# Mutating an antibody Fv against a Nocardioides excisionase-family protein

The target is a DNA binding domain-containing protein of the excisionase family, from Nocardioides.

Target sequence: METQTVYEVADEFRCGREKIAKTAREHGIGMNLGGSAGWRFTAADKEALREALKPKQAVPVARRRRRRAAA

Starting Fv, numbered sequentially along each chain: VH: EVQLLESGGGLVQPGGSLRLSCAASGLDVSSSRMTWVRQAPGKGLEWVSGIYQNQGYIYYADSVKGRFTISRDNSKNTLYLQMNSLRAEDTAVYYCAKFDQRRKLIDYWGQGTLVTVSS VL: DIQMTQSPSSLSASVGDRVTITCRSSQGIGNQLAWYQQKPEKAPQSLIYAASNLQSGVPSRFSGSGSGTDFTLTISNLQPEDFATYYCQQLWELPFTFGGGTKVEIK

Here is the predicted structure of the unmutated complex.
Amino acid sequence: METQTVYEVADEFRCGREKIAKTAREHGIGMNLGGSAGWRFTAADKEALREALKPKQAVPVARRRRRRAAA
Amino acid sequence: EVQLLESGGGLVQPGGSLRLSCAASGLDVSSSRMTWVRQAPGKGLEWVSGIYQNQGYIYYADSVKGRFTISRDNSKNTLYLQMNSLRAEDTAVYYCAKFDQRRKLIDYWGQGTLVTVSS
Amino acid sequence: DIQMTQSPSSLSASVGDRVTITCRSSQGIGNQLAWYQQKPEKAPQSLIYAASNLQSGVPSRFSGSGSGTDFTLTISNLQPEDFATYYCQQLWELPFTFGGGTKVEIK
């Protein structure tokens, strides 16, 4: 199964490598091999990344908005 | 219910070989991130190897690289660890395990199988 | 490789005690740390993922905290079934290394 590096995916998506790595880590996509080897993504991982990088849609359920405290 | 059942452990001389098997039920090995973790008697846990279907990657700890080969047979829903050139420090209980990539933990463990490497 | 340092290596405690186990990573790992419990001659079982989230079925007397390099597992109101060895594991990058373990024994 062929994989691509974060550099190759970033180039294809026209997206920063840091954003791709952050998104991958947050959503459990791909695998970080550590050290200089870095990230690897399959074709299926790329499709999952595309979905995760889309702006979130508003939740259709009407709920009272809650104010968030700064951490 | 998920079950991971290891077999193939035993006593072997240094330089010998063994193949461990892990028969899975309740999960699909072909679509799961599977790993081997070992524990020497009275010692801690050591990650040994993983096969990550969605990444297309096989990874080995430096201590076993070149000597151990992880593989699977999807038709039998079984994970394997071929262990060659065994050394005394490979003596351990070997656990088959499944990694949950979303939560990032090992969420299922087998019962373990003991490998003893001794003259 | 990311080194995981657990302390103490062992401790003695009584039923009802509050015990604290620490784990330190050699580099930042965000919250990508899991805790496992292992009883003698048994496979490990997962307790906590992402530093602080309890796995399903884990009693609420277990809690985890921390981020970055310093992490803590706390067991409040220690029960007889909690005497076991506890391991942390980093899941930031391969190889997914474990701490050396903390054995919790009956005083």

Every structure and binding effect described here is computed rather than measured.

## Round 1

The heavy-chain p.Tyr57Gly/light-chain p.Leu94Ile variant is predicted to be a worse binder than the baseline, the best design so far, which here is the starting Fv. In the baseline, heavy-chain Tyr57 in CDR-H2 rests against target Leu33. Light-chain Leu94 in CDR-L3 touches target Met31 and Leu33 and shares a backbone hydrogen bond with Asn32.

The variant cannot be placed reliably on the target. Losing a ring or shifting a side-chain branch could each spoil the packing, but the effects cannot be separated. Neither mutation is kept.

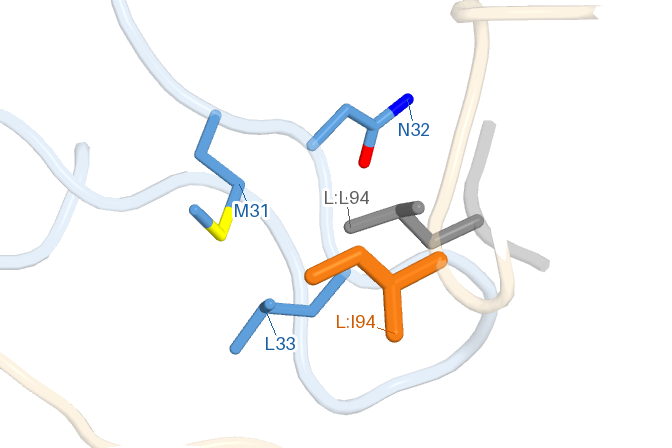
Light-chain p.Leu94Ile, with the old side chain in gray, the new one in orange, and target Met31, Asn32 and Leu33 in blue. The close-ups each come from a single predicted structure, whose polar contacts are dashed; the text follows the consensus of the predictions, so the two can differ.

## Round 2

Versus the baseline, heavy-chain p.Arg33Lys/light-chain p.Leu94Ile is predicted to bind worse. Heavy-chain Arg33 in CDR-H1 hydrogen-bonds to the backbone of target Gly30 and lies against Met31. Lysine keeps the charge but lacks arginine's flat, hydrogen-bonding guanidinium group. With the variant's position uncertain and light-chain Leu94 also replaced, either mutation could be responsible. Both are dropped.

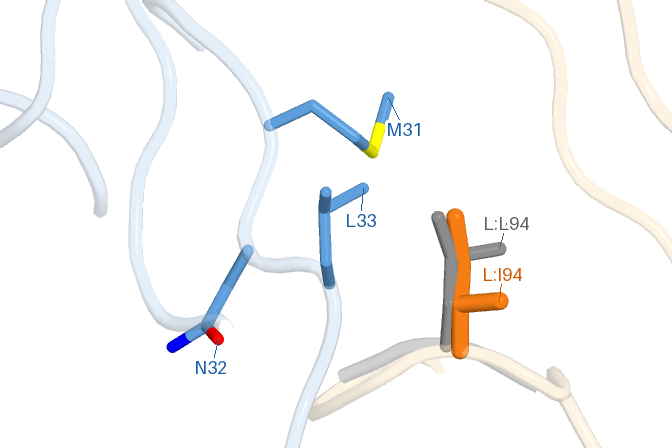
Light-chain p.Leu94Ile, overlaid on the baseline pose beside target Met31, Asn32 and Leu33.

## Round 3

Following heavy-chain p.Gly56Ala, the complex shows essentially unchanged predicted binding. This CDR-H2 glycine only grazes target Met1 and Thr3, whereas alanine's methyl group settles against Met1. Neighbouring heavy-chain Tyr57 leaves target Leu33 for Gly30 and gains hydrogen bonds to Asp45 and the Arg40 backbone. The gains and the loss may offset each other, and Gly56 stays.

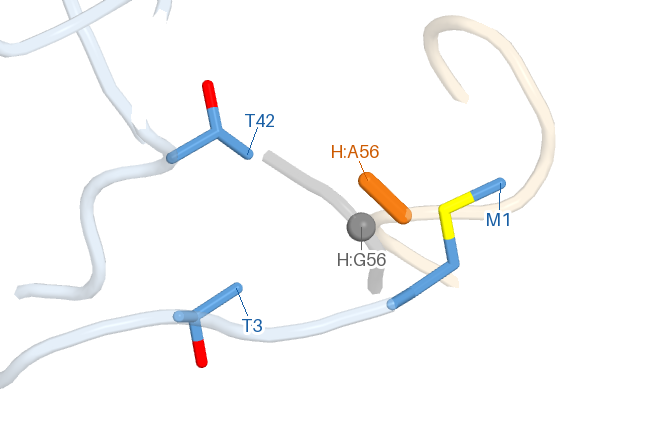
Heavy-chain p.Gly56Ala with target Met1, Thr3 and Thr42.

## Round 4

The heavy-chain p.Gln55Lys variant looks, in prediction, like a worse binder than the baseline. The original CDR-H2 glutamine has no lasting contact with the target, and the lysine variant has no dependable binding geometry. The mutation adds a positive charge, but the contacts do not explain the decline. Gln55 is retained.

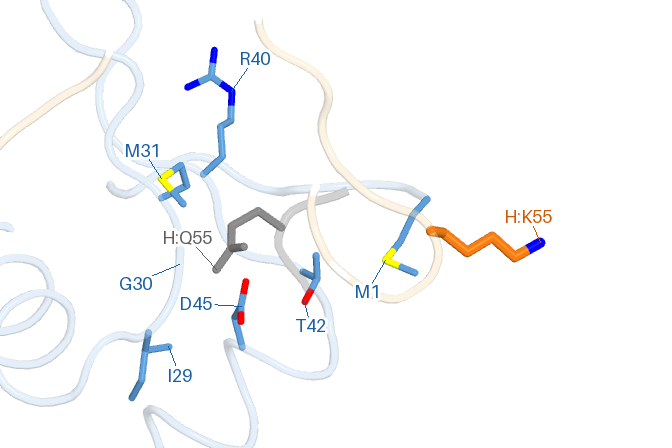
Heavy-chain p.Gln55Lys, overlaid on the baseline pose, with target residues including Met31, Arg40 and Asp45.

## Round 5

Versus the baseline, light-chain p.Leu94Gln is expected to bind worse. Leucine offers a hydrocarbon surface to target Met31 and Leu33, and with glutamine no convincing complex emerges. Glutamine could in principle make the same backbone hydrogen bond to target Asn32, so the likelier problem is a polar amide among nonpolar neighbours. The baseline stands.

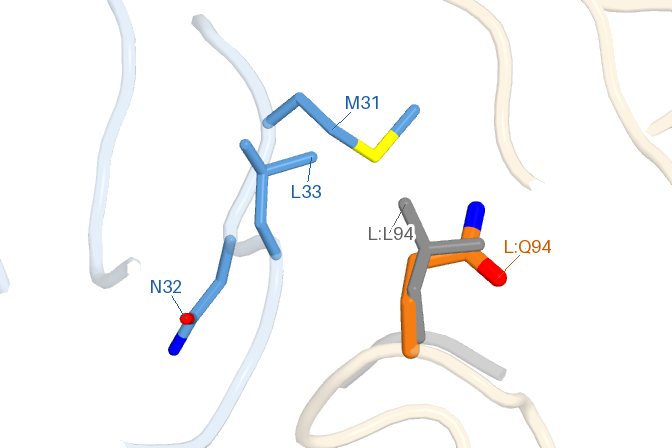
Light-chain p.Leu94Gln with target Met31, Asn32 and Leu33.

## Round 6

Following heavy-chain p.Tyr57Ser/p.Tyr59Arg, the complex shows impaired predicted binding. Of these CDR-H2 tyrosines, Tyr57 leans on target Leu33 and Tyr59 just brushes it. The new residues' contacts cannot be assigned with confidence. A small polar side chain and a charged one plausibly cover leucine less well than aromatic rings do, though neither can be blamed individually. Both are discarded.

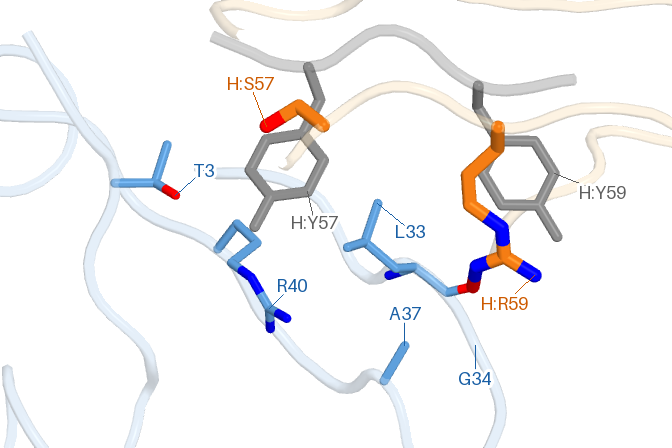
Heavy-chain p.Tyr57Ser/p.Tyr59Arg with target residues including Thr3, Leu33 and Arg40.

## Round 7

The light-chain p.Phe96Asp variant is modelled as a worse binder than the baseline. Phe96 in CDR-L3 sets its ring against target Met31, a commonly favourable pairing, while the aspartate variant finds no well-defined position. A short, charged side chain probably forfeits that packing and is costly to bury. Phe96 stays.

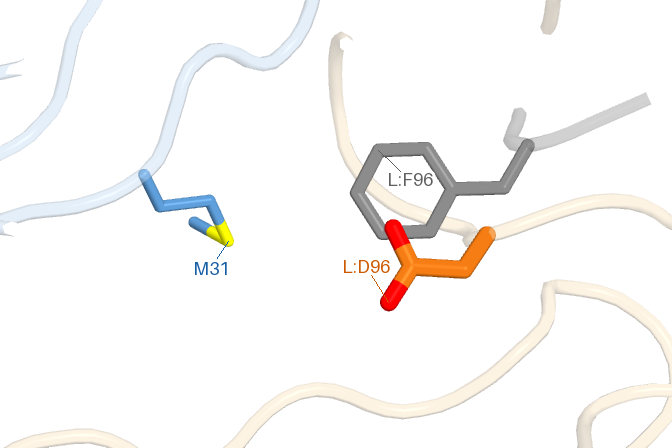
Light-chain p.Phe96Asp with target Met31.

## Round 8

Versus the baseline, light-chain p.Gln32Leu is computed to bind worse. Gln32 in CDR-L1 lies against target Arg25, and with leucine the arrangement of the complex becomes uncertain. Leucine is similar in bulk but its side chain cannot hydrogen-bond, which suggests that the neutral, polar amide suits this spot. The mutation is dropped.

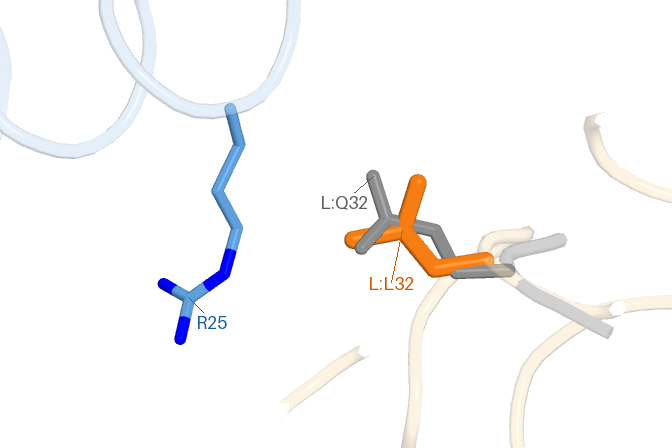
Light-chain p.Gln32Leu with target Arg25.

## Round 9

Following heavy-chain p.Lys104Trp, the complex shows greatly improved predicted binding. Lys104 in CDR-H3 hardly reaches target Arg25 and Gly28. Tryptophan packs against Arg25 and hydrogen-bonds to its backbone, and light-chain Gln32 gains a hydrogen bond to the same arginine.

An indole ring offers both a broad face and a hydrogen-bond donor, and removing a positive charge near arginine may also help. This variant becomes the baseline.

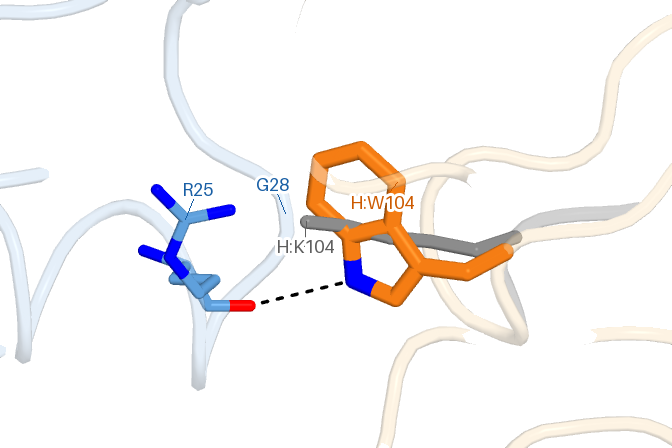
Heavy-chain p.Lys104Trp with target Arg25 and Gly28.

## Round 10

The heavy-chain p.Phe99Arg variant is predicted to be a worse binder than the baseline. Neither residue at this CDR-H3 position touches the target consistently. Elsewhere, heavy-chain Tyr59 gains contact with target Leu33 and heavy-chain Gln101 hydrogen-bonds to the backbone of target His27, but light-chain Phe96 loses target Met31. Phe99 may therefore support the binding surface indirectly, and it is retained.

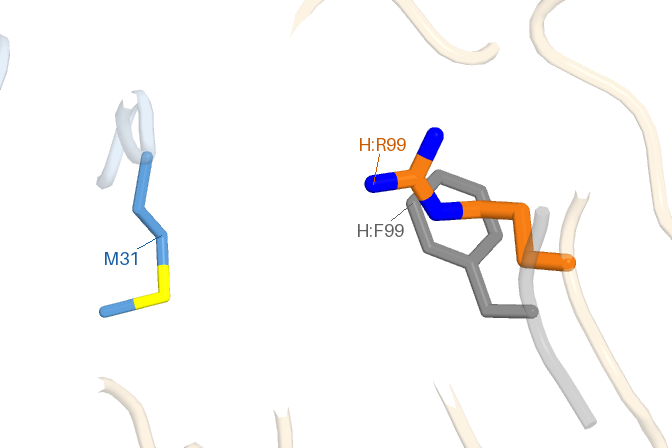
Heavy-chain p.Phe99Arg with target Met31.

## Round 11

Versus the baseline, heavy-chain p.Tyr52Val/light-chain p.Leu94Arg is expected to bind far worse. Heavy-chain Tyr52 in CDR-H2 and light-chain Leu94 both press on target Met31, and the variant yields no trustworthy pose. Shrinking one side chain while charging the other probably dismantles the nonpolar surround of that methionine, although each mutation's share is unknown. Neither is kept.

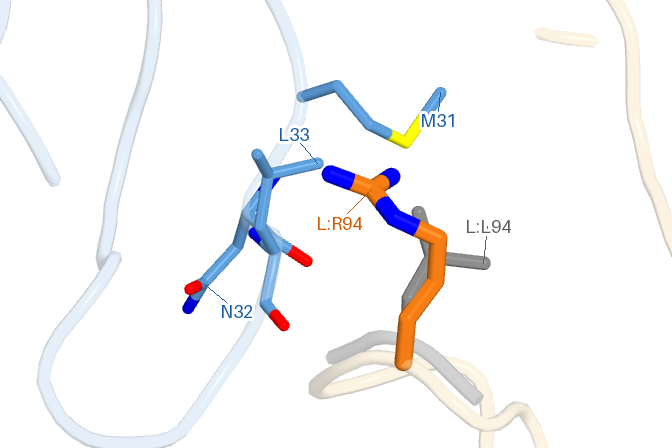
Light-chain p.Leu94Arg, overlaid on the baseline pose beside target Met31, Asn32 and Leu33.

## Round 12

Following heavy-chain p.Tyr57Met, the complex shows improved predicted binding. In the current baseline, Tyr57 touches target Thr3 and Met31. Methionine keeps Met31 and trades Thr3 for Arg40, Phe41 and Thr42. Heavy-chain Gln53 also gains a hydrogen bond to target Asp45, and heavy-chain Tyr59 settles onto target Met31 and Leu33.

A flexible nonpolar chain may follow this surface better than a rigid ring, letting CDR-H2 sit closer. Met57 joins Trp104 in the baseline.

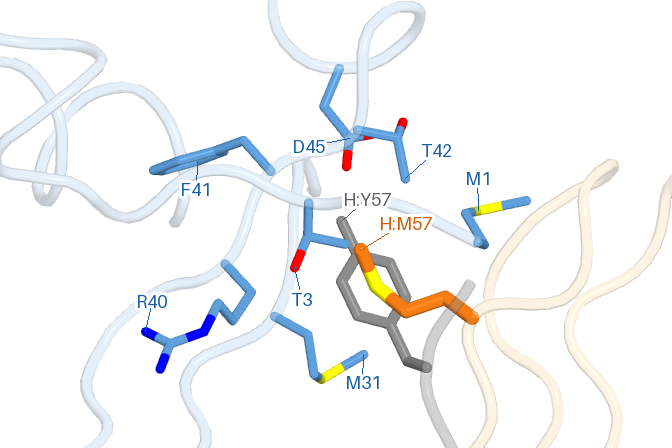
Heavy-chain p.Tyr57Met with target residues including Met31, Arg40, Phe41 and Thr42.

## Round 13

The heavy-chain p.Arg102Tyr variant looks, in prediction, like a worse binder than the baseline. Arg102 in CDR-H3 hydrogen-bonds to the backbone of target His27, whereas tyrosine simply rests on His27 and Gly28. Heavy-chain Arg33 takes over from Gln101 in bonding to the backbone of target Gly30, and the backbone of light-chain Trp92 gains a hydrogen bond to target Asn32. These gains apparently fail to repay the lost CDR-H3 bonds, and Arg102 stays.

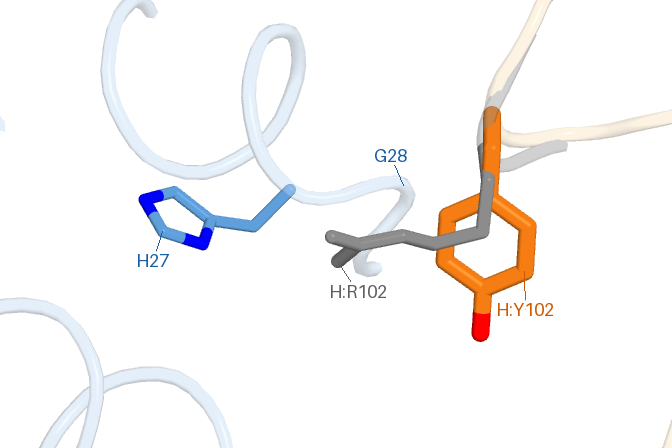
Heavy-chain p.Arg102Tyr with target His27 and Gly28.

## Round 14

Versus the baseline, light-chain p.Gly30Phe/p.Trp92Glu is predicted to bind better. In CDR-L1, Gly30 has no persistent contact, while phenylalanine reaches target Arg25. In CDR-L3, Trp92 lies against that arginine and hydrogen-bonds to it through its own backbone. Glutamate instead forms a salt bridge with it and bonds to target Asn32 through both backbone and side chain.

Heavy-chain Trp104 gains contact with target Trp39, while light-chain Gln32 loses its hydrogen bond to target Arg25. The arginine now has both an aromatic neighbour and a countercharge, though this round cannot divide the credit. Both mutations enter the baseline.

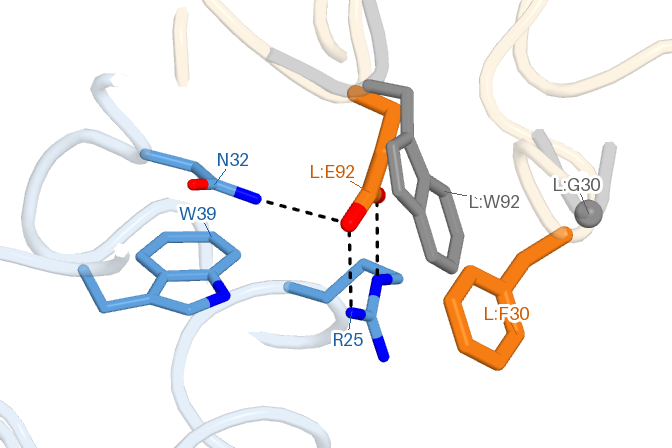
Light-chain p.Gly30Phe/p.Trp92Glu with target Arg25, Asn32 and Trp39.

## Round 15

Following light-chain p.Glu92Trp, the complex shows severely impaired predicted binding. The restored tryptophan touches target Arg25 and keeps the backbone bond to Asn32, but the salt bridge and side-chain hydrogen bond vanish. Heavy-chain Gln101 also loses its bond to the backbone of target Gly28, and light-chain Leu94 leaves target Leu33.

Because light-chain Phe30 remains, this reversion isolates Glu92 as an important contributor. Glutamate is retained.

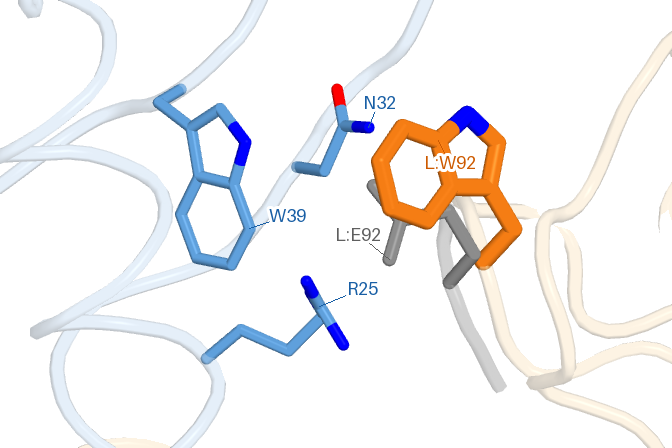
Light-chain p.Glu92Trp with target Arg25, Asn32 and Trp39.

## Round 16

The light-chain p.Gln32Glu variant is modelled as a far worse binder than the baseline. Gln32 sits against target Arg25, so an acid might seem a natural partner, yet the variant has no reliable placement. Crowding a negative charge near light-chain Glu92, or losing the amide's hydrogen-bond donor, could be the cause. As in round 8, the neutral amide is favoured and stays.

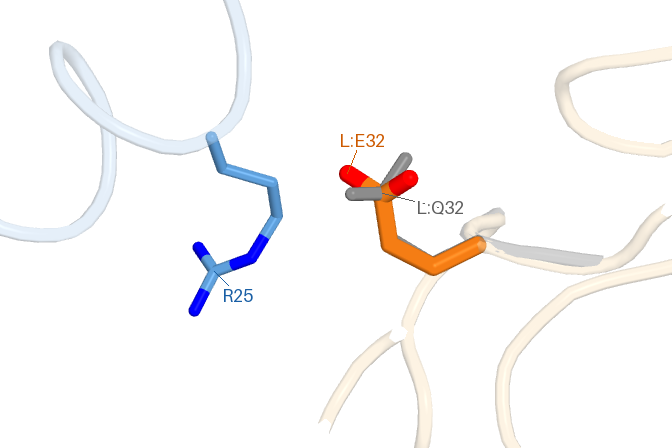
Light-chain p.Gln32Glu, overlaid on the baseline pose beside target Arg25.

## Round 17

Versus the baseline, light-chain p.Glu92Ile is computed to bind worse. Isoleucine touches target Arg25 but gives up the salt bridge and the hydrogen bonds to Asn32, and heavy-chain Trp104 parts from target Trp39. Together with round 15, this suggests that packing cannot replace glutamate's polar interactions. The baseline stands.

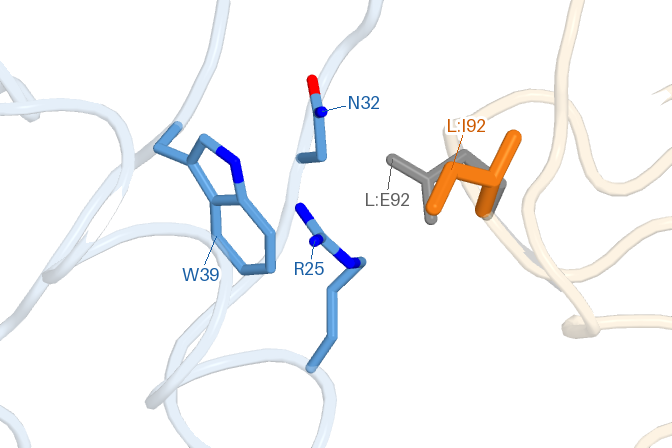
Light-chain p.Glu92Ile with target Arg25, Asn32 and Trp39.

## Round 18

Following heavy-chain p.Gln55Gly, predicted binding is about the same. Glutamine only skims target Met1, and glycine makes no regular contact. Heavy-chain Arg33 replaces Gln101 in hydrogen-bonding to the backbone of target Gly28 and Gly30 and also meets Met31, while heavy-chain Met57 loses target Thr42. The exchanges seem to balance, and the mutation is not adopted.

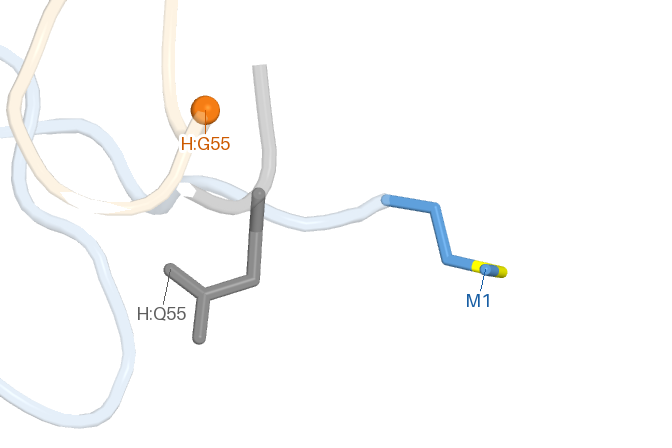
Heavy-chain p.Gln55Gly with target Met1.

## The resulting design

The best design comes from round 14 and carries heavy-chain p.Tyr57Met/p.Lys104Trp and light-chain p.Gly30Phe/p.Trp92Glu. It is predicted to bind far better than the starting Fv, through a confidently modelled interface.

Final sequence: VH: EVQLLESGGGLVQPGGSLRLSCAASGLDVSSSRMTWVRQAPGKGLEWVSGIYQNQGMIYYADSVKGRFTISRDNSKNTLYLQMNSLRAEDTAVYYCAKFDQRRWLIDYWGQGTLVTVSS VL: DIQMTQSPSSLSASVGDRVTITCRSSQGIFNQLAWYQQKPEKAPQSLIYAASNLQSGVPSRFSGSGSGTDFTLTISNLQPEDFATYYCQQLEELPFTFGGGTKVEIK

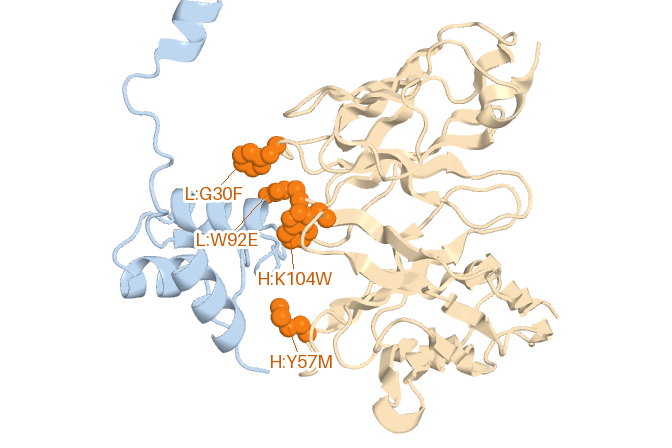
The whole final complex, with the target in pale blue, the binder in pale orange and the side chains that differ from the start as orange spheres.

## What this target wants from a binder

Around target Arg25, the predictions favour a mix of aromatic and polar residues. Tryptophan at heavy-chain 104 bonds to the arginine's backbone and rests on target Gly28 and Trp39. Glutamate at light-chain 92 supplies the countercharge and engages target Asn32, while light-chain 32 does best as a neutral glutamine. Light-chain Phe30 adds a ring against the arginine, though its own benefit is unproven.

Around target Met31 and Leu33, they favour aromatic or nonpolar side chains: heavy-chain Tyr52 and Tyr59, and light-chain Leu94 and Phe96. Nearby, heavy-chain 57 benefits from a flexible methionine that reaches target Thr42. Hydrogen bonds to the target backbone complete the interface, from heavy-chain Gln101 to Gly28 and Gly30 and from light-chain Leu94 to Asn32.

The predictions argue against polar or charged replacements at light-chain 94 and 96, hydrophobic replacements for light-chain Glu92, and leucine or glutamate at light-chain 32. They also disfavour new positive charges at heavy-chain 55 and 99, despite little direct contact there, and trading the hydrogen bond of heavy-chain Arg102 for tyrosine packing.